The target is a YdhG-like domain-containing protein from Burkholderiales.

Target sequence: MAAYFDNLLPDERATAQALQRAVLDAAPGLEQSVKWGNLVFSASGQHVLAIVTHKTHANLQFFQGAAIAPQFSQLEGSGKGVRHLKCRYRQPVDEALIKSMVEAALDELG

Starting binder sequence: RLEELLKEVEEAEKEGDVEAIEDVLQELYDDLMDAIFDGDSEKALEIAEKLAEAVRRNPDVISPIFYNAVVEIYEKEKASQ

A model of the two together, with the target as the first chain:
Amino acid sequence: MAAYFDNLLPDERATAQALQRAVLDAAPGLEQSVKWGNLVFSASGQHVLAIVTHKTHANLQFFQGAAIAPQFSQLEGSGKGVRHLKCRYRQPVDEALIKSMVEAALDELG
Amino acid sequence: RLEELLKEVEEAEKEGDVEAIEDVLQELYDDLMDAIFDGDSEKALEIAEKLAEAVRRNPDVISPIFYNAVVEIYEKEKASQ
Repeated sequence: MAAYFDNLLPDERATAQALQRAVLDAAPGLEQSVKWGNLVFSASGQHVLAIVTHKTHANLQFFQGAAIAPQFSQLEGSGKGVRHLKCRYRQPVDEALIKSMVEAALDELG
Repeated sequence: RLEELLKEVEEAEKEGDVEAIEDVLQELYDDLMDAIFDGDSEKALEIAEKLAEAVRRNPDVISPIFYNAVVEIYEKEKASQ
């Protein structure tokens, strides 16, 4: 876990830490792992979301994104199932929105 | 859809629009995750190969973490064929 954050550039790290906090505030029991170089949050052995860092922004990637996308116009993507939320560096994360999305994603698992 | 996204990244590269490049690469990455979770190894390899080509073309604008993730996935998918 610490190695994941240590490998991030400063802007990436700041936003990734804020996103991790917002996700865990919404769902403290999520399991965390590093897969494909990304921080992945799981519940009951299923991947729920991941933090994917780009140079200009990070994305919260929701693996069941299409199922919750009707509720959240902020989710981007048009593929089969995966959607993402763009989170710009050096800006506050929208904690309330993220909590709602995480809760919706967990409800889709249930 | 893959061909459409590849045209979009090419257009973004011609304009030098870093965020546009990142947006299209994320769409491809989302599709890659879908293919992996579906167990569609042929589709996953196809997408991963194109993603790997795209990150190699754009080393200055791609996050090192994302670059390494794409390459690692591509090598894993290629080895599984």

However plausible they look, all structures and binding effects here are computed rather than measured.

Would I regret making Q26E in the starting binder, our first template?

Prediction: Probably; binding gets worse. Q26, in the binder's second helix, hydrogen-bonds to the target's H54 and N59 and rests against its H84. Glutamate keeps the N59 bond but trades H54 for H57 as a partner, while the binder's E19 and E22 lose contacts. The site seems to prefer an amide, which can both donate and accept hydrogen bonds.

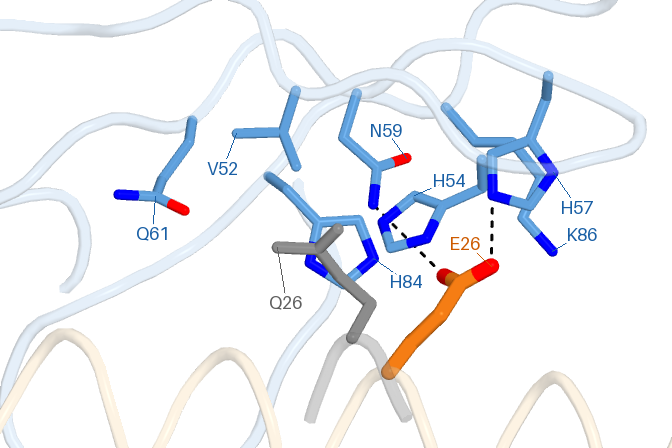
Q26E near the target's H54, H57, N59 and H84, with the old side chain gray, the new one orange and target residues blue. Here and below, any dashes link polar atoms that lie close in one sampled model; some don't hold up in repeat predictions, and the text doesn't count them.

Would E19Q make the binder better?

Prediction: Probably not; binding looks unchanged. E19, earlier in the same helix, forms salt bridges with the target's K86 and R88. Glutamine only grazes the target's T56 and R88, so those bridges appear dispensable. The template keeps E19.

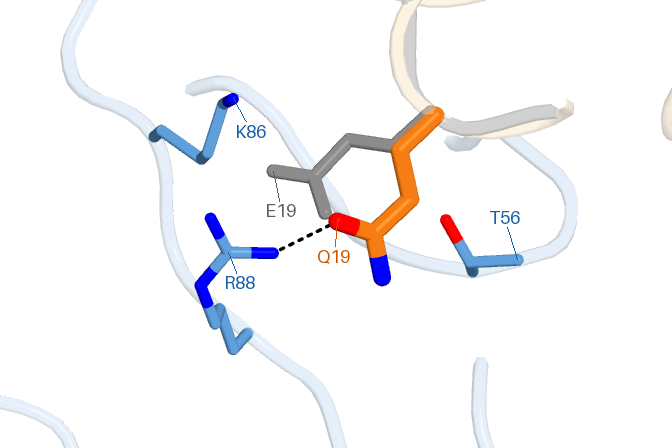
E19Q with the target's T56, K86 and R88.

Does binding get worse or better with Y29T?

Prediction: Much worse, most likely. Y29, midway along the second helix, hydrogen-bonds to the target's N38 and lies against its V52 and Q61. Threonine hardly reaches Q61 and loses the rest, which suggests that this spot needs tyrosine's length and broad ring.

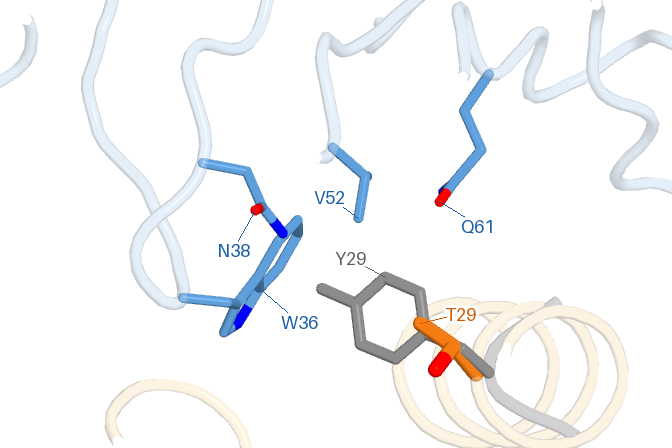
Y29T with the target's N38, V52 and Q61.

Would D30E bind the target any differently from the template?

Prediction: No, essentially no differently. The binder's D30 hydrogen-bonds to the target's Q61 and H84 and touches its V82. The longer glutamate keeps H84 and V82, adds contact with the target's R83, and gives up the Q61 bond, which the binder's Q26 picks up. The exchange looks even, and D30 stays.

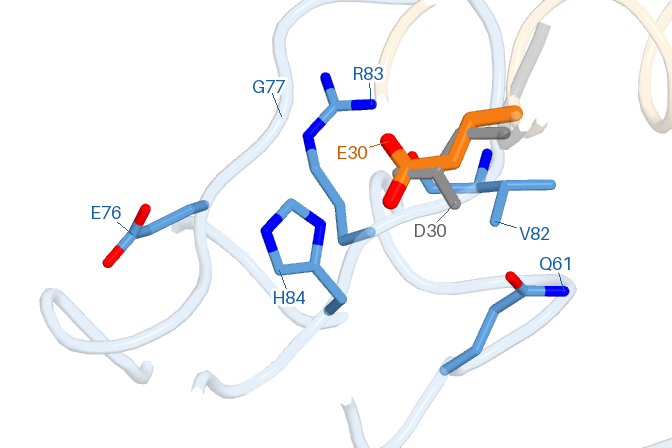
D30E with the target's Q61, V82, R83 and H84.

True or false: E19K would boost affinity.

Prediction: False; affinity goes down. Lysine loses the salt bridges to the target's K86 and R88 and finds no lasting partner. Since neutral glutamine is tolerated here, the likely problem is placing a positive charge beside two others.

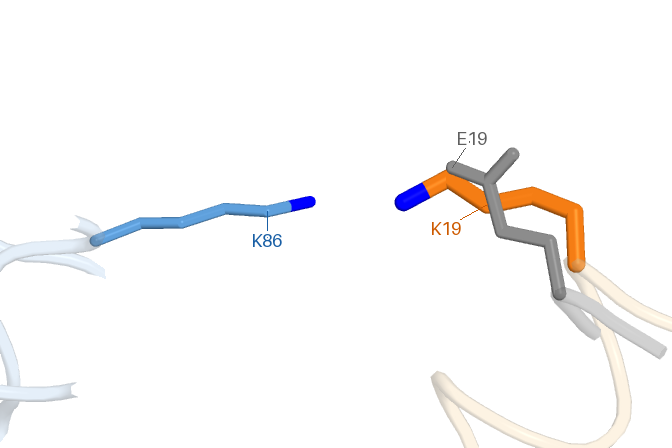
E19K with the target's K86, the old binder overlaid on the new pose.

Is D31P an edit I'd regret?

Prediction: Not really; binding is unchanged. The binder's D31 only brushes the target's G79, and proline sits more closely against it, while the binder's R1 and D30 each lose a hydrogen bond. Proline often disrupts helices, but no net cost shows here. The edit is not kept.

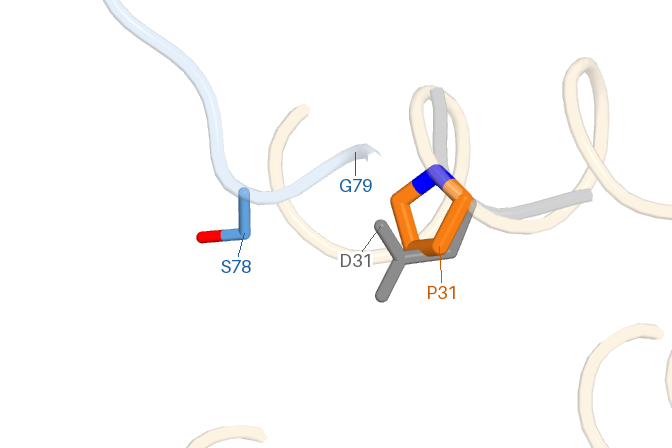
D31P with the target's S78 and G79.

Would S63A improve the binder?

Prediction: Probably not; binding looks the same. S63, in the loop before the binder's fourth helix, hydrogen-bonds to the target's E12 and touches its H54. Alanine retains only the H54 contact, so the hydroxyl seems to add little. The template keeps S63.

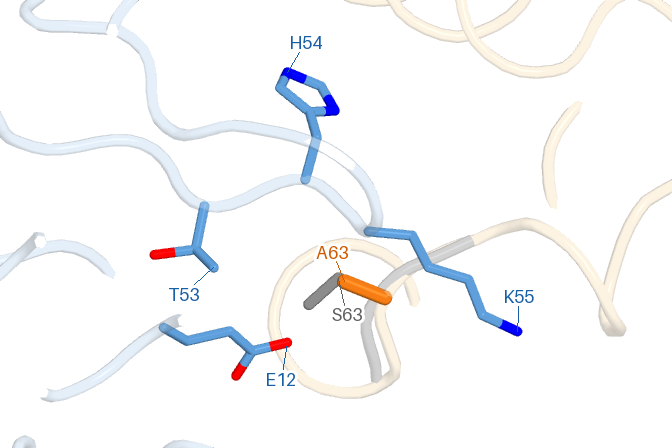
S63A with the target's E12 and H54.

Which way does binding move with E27T?

Prediction: It most likely gets worse. E27, in the binder's second helix, lies against a target loop at G77 and hydrogen-bonds to the backbone of S78. Threonine scarcely touches S78, apparently too short to hold that loop.

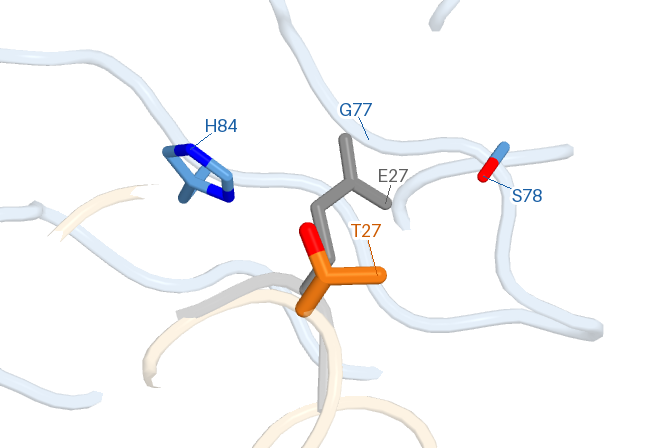
E27T with the target's G77, S78 and H84.

Would E27K bind any differently from the template?

Prediction: Yes, more weakly. Lysine is long, but it cannot accept a hydrogen bond as glutamate does, and it makes no stable contact with the target. Together with the threonine result, this suggests that position 27 needs both reach and an acceptor.

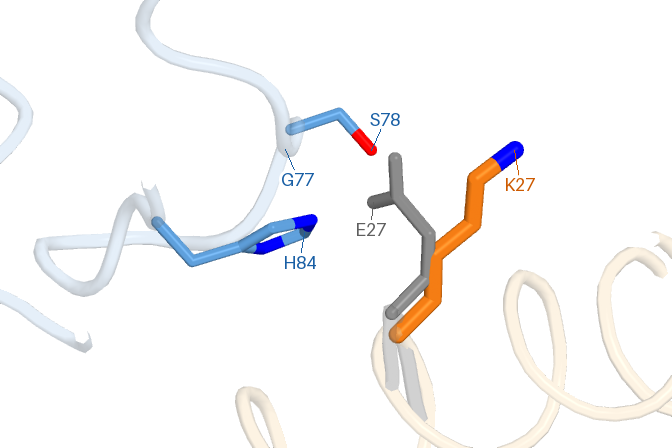
E27K with the target's G77, S78 and H84.

True or false: F37L would raise affinity.

Prediction: True, affinity goes up. F37, late in the binder's second helix, rests against the target's H47 and F63, whereas leucine touches only F63. A smaller hydrophobic group may fit more easily, though the contacts do not explain the gain. This candidate becomes the template.

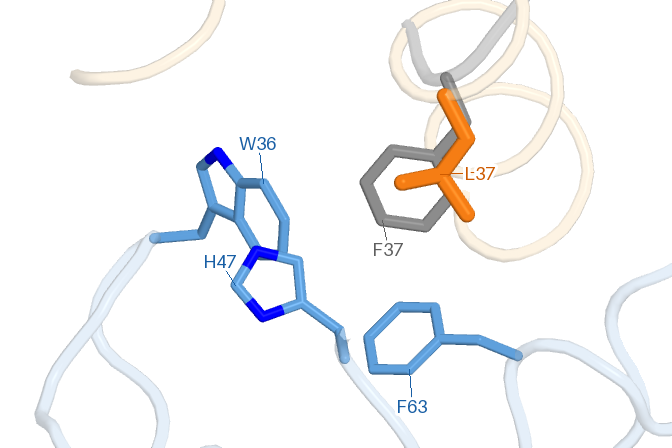
F37L with the target's W36, H47 and F63.

With L37 in place, would I regret Q26E?

Prediction: Probably; binding weakens. Glutamate hydrogen-bonds to the target's H57, N59 and H84 but loses glutamine's bond to H54. The binder's E22 again loses contacts with the target's H54 and K55. Extra hydrogen bonds at one position evidently need not improve the whole interface.

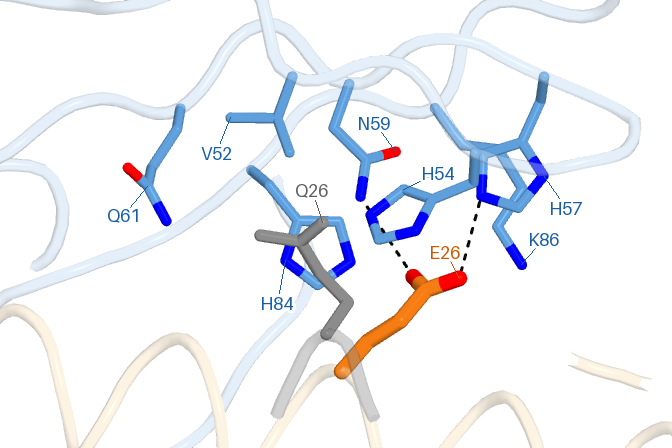
Q26E with the target's H54, H57, N59 and H84.

Would E22D make for a better binder?

Prediction: Probably not; binding looks worse. The binder's E22 nestles against the target's H54 to H57 loop, hydrogen-bonding to the backbone of K55 and T56 and the side chains of T56 and H57. Aspartate reaches only the two histidines. With the charge unchanged, the shorter reach is the likely cause.

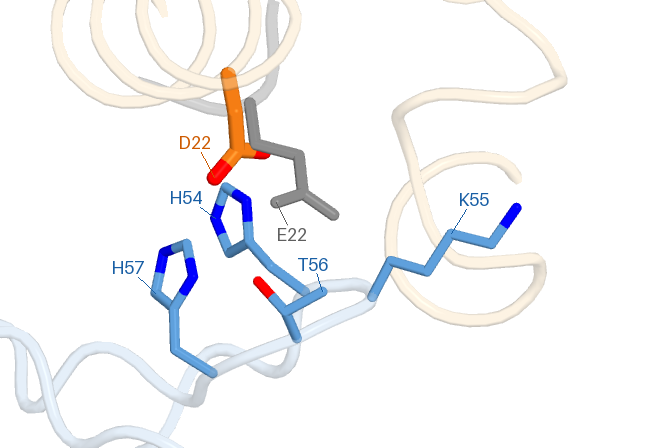
E22D with the target's H54, K55, T56 and H57.

Does D30E make binding worse or better on the F37L template?

Prediction: Most likely neither. As before, glutamate keeps the bond to the target's H84 and touches its V82 and R83, while the binder's Q26 takes over the bond to Q61. Either acid seems to serve, and D30 remains.

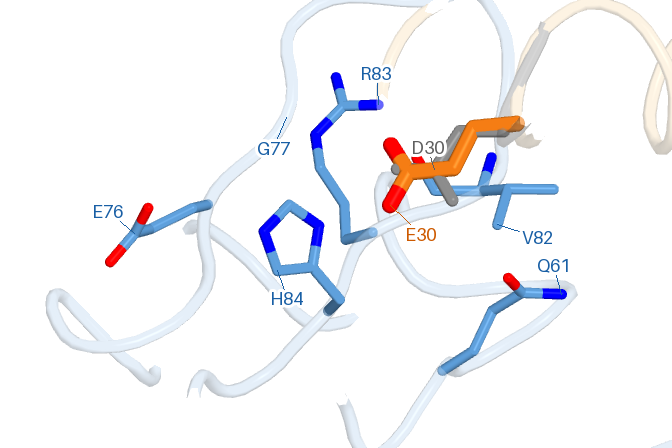
D30E with the target's Q61, V82, R83 and H84.

Would L37V change how well the template binds?

Prediction: No, not appreciably. Valine touches the target's F63 just as leucine does, so a modest aliphatic side chain appears sufficient. The template keeps L37.

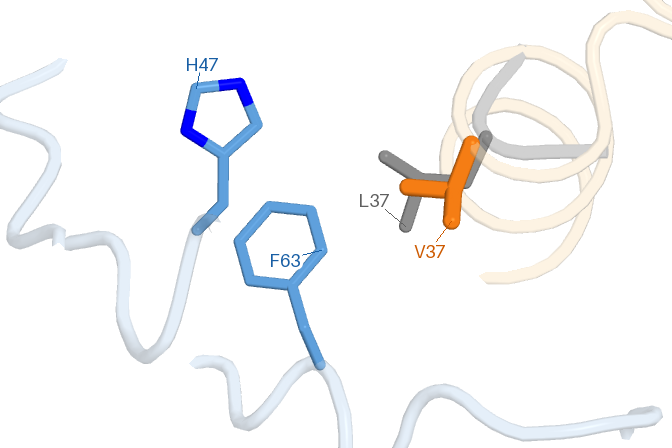
L37V with the target's H47 and F63.

True or false: A69S would increase affinity.

Prediction: True, affinity rises greatly. A69, in the binder's fourth helix, makes only glancing contact with the target's W36 and G37. Serine adds a hydrogen bond to the W36 backbone, the only contact gained. A small hydroxyl anchoring this loop plausibly explains the improvement. This candidate becomes the template.

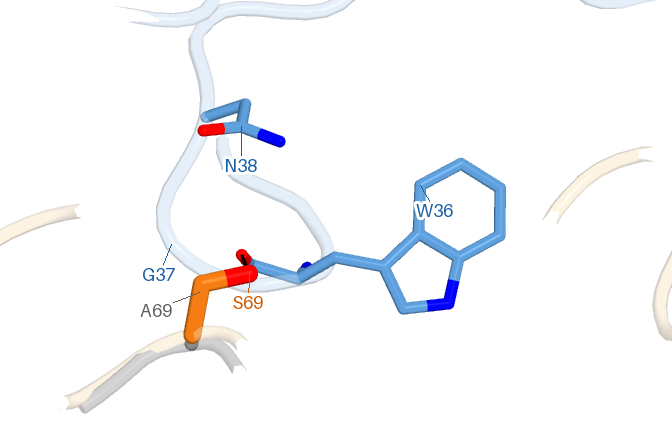
A69S with the target's W36, G37 and N38.

With both L37 and S69 in place, is Q26E a choice I'd regret?

Prediction: Probably; binding gets far worse. Glutamate again swaps the hydrogen bond to the target's H54 for one to H57. The binder's E19 loses its bridge to the target's K86, and its E22 loses a backbone bond to T56. An added charge at position 26 seems to unsettle this polar network on every template tried.

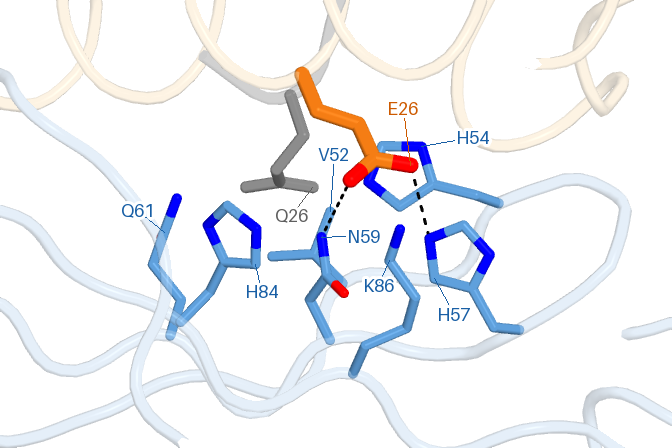
Q26E with the target's H54, H57, N59 and K86.

Would P64Y make the binder better?

Prediction: Probably not; binding looks level. At the start of the binder's fourth helix, neither proline nor tyrosine makes lasting contact with the target. The neighbouring S63 switches its hydrogen bond from the target's E12 to the T53 backbone, to no evident advantage. P64 stays.

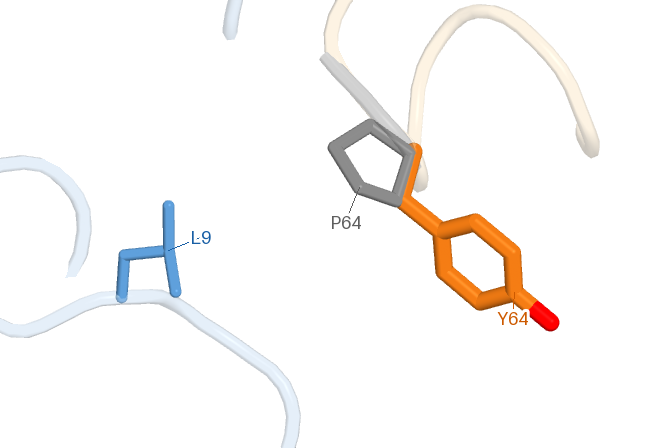
P64Y with the target's L9.

Is binding worse or better with F66W?

Prediction: Far worse, most likely. F66, in the binder's fourth helix, sits against the target's V52 and H54, and tryptophan touches the same pair. The larger ring may crowd the site, but the contacts alone do not account for the drop.

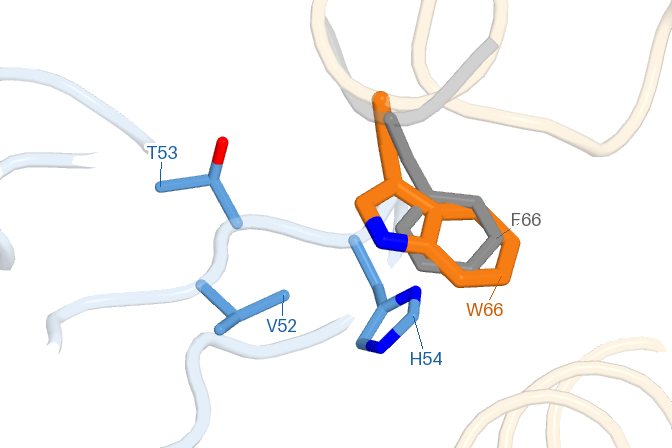
F66W with the target's V52, T53 and H54.

The best candidate overall carries F37L/A69S and is predicted to bind far better than the starting binder.

Final binder sequence: RLEELLKEVEEAEKEGDVEAIEDVLQELYDDLMDAILDGDSEKALEIAEKLAEAVRRNPDVISPIFYNSVVEIYEKEKASQ

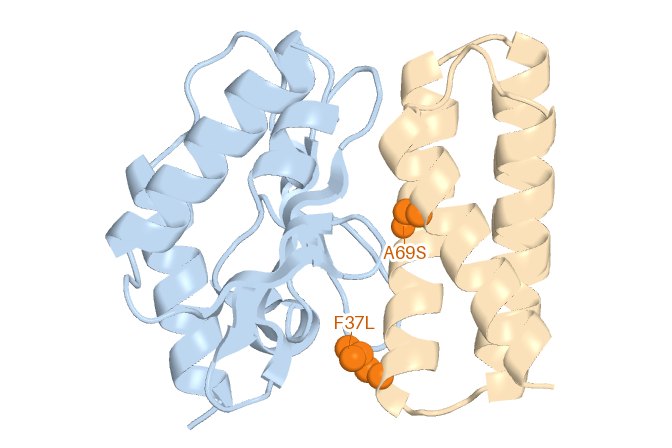
The final complex, with the target pale blue, the binder pale orange and the side chains that differ from the start shown as orange spheres.

For this target, the predictions favor an interface carried by the binder's second and fourth helices. The second needs glutamate at 22 to reach the target's H54 to H57 loop, neutral glutamine at 26 for its H54 and N59, and tyrosine at 29 for its N38, V52 and Q61. Glutamate is preferred at 27, although its contact with the target's G77 and S78 does not persist in the final model. Position 37 does best with leucine or valine against the target's F63. The fourth helix needs phenylalanine at 66 against the target's V52 and H54, and serine at 69 to bond to its W36 backbone.

The binder's M33, D34, D38 and I73 also contact the target but are untested. Position 30 accepts either acid, and positions 31, 63 and 64 tolerate the substitutions tried. The predictions argue against shortening the side chains at 22, 27 or 29, placing lysine at 19 or 27, making 26 acidic, or enlarging the ring at 66.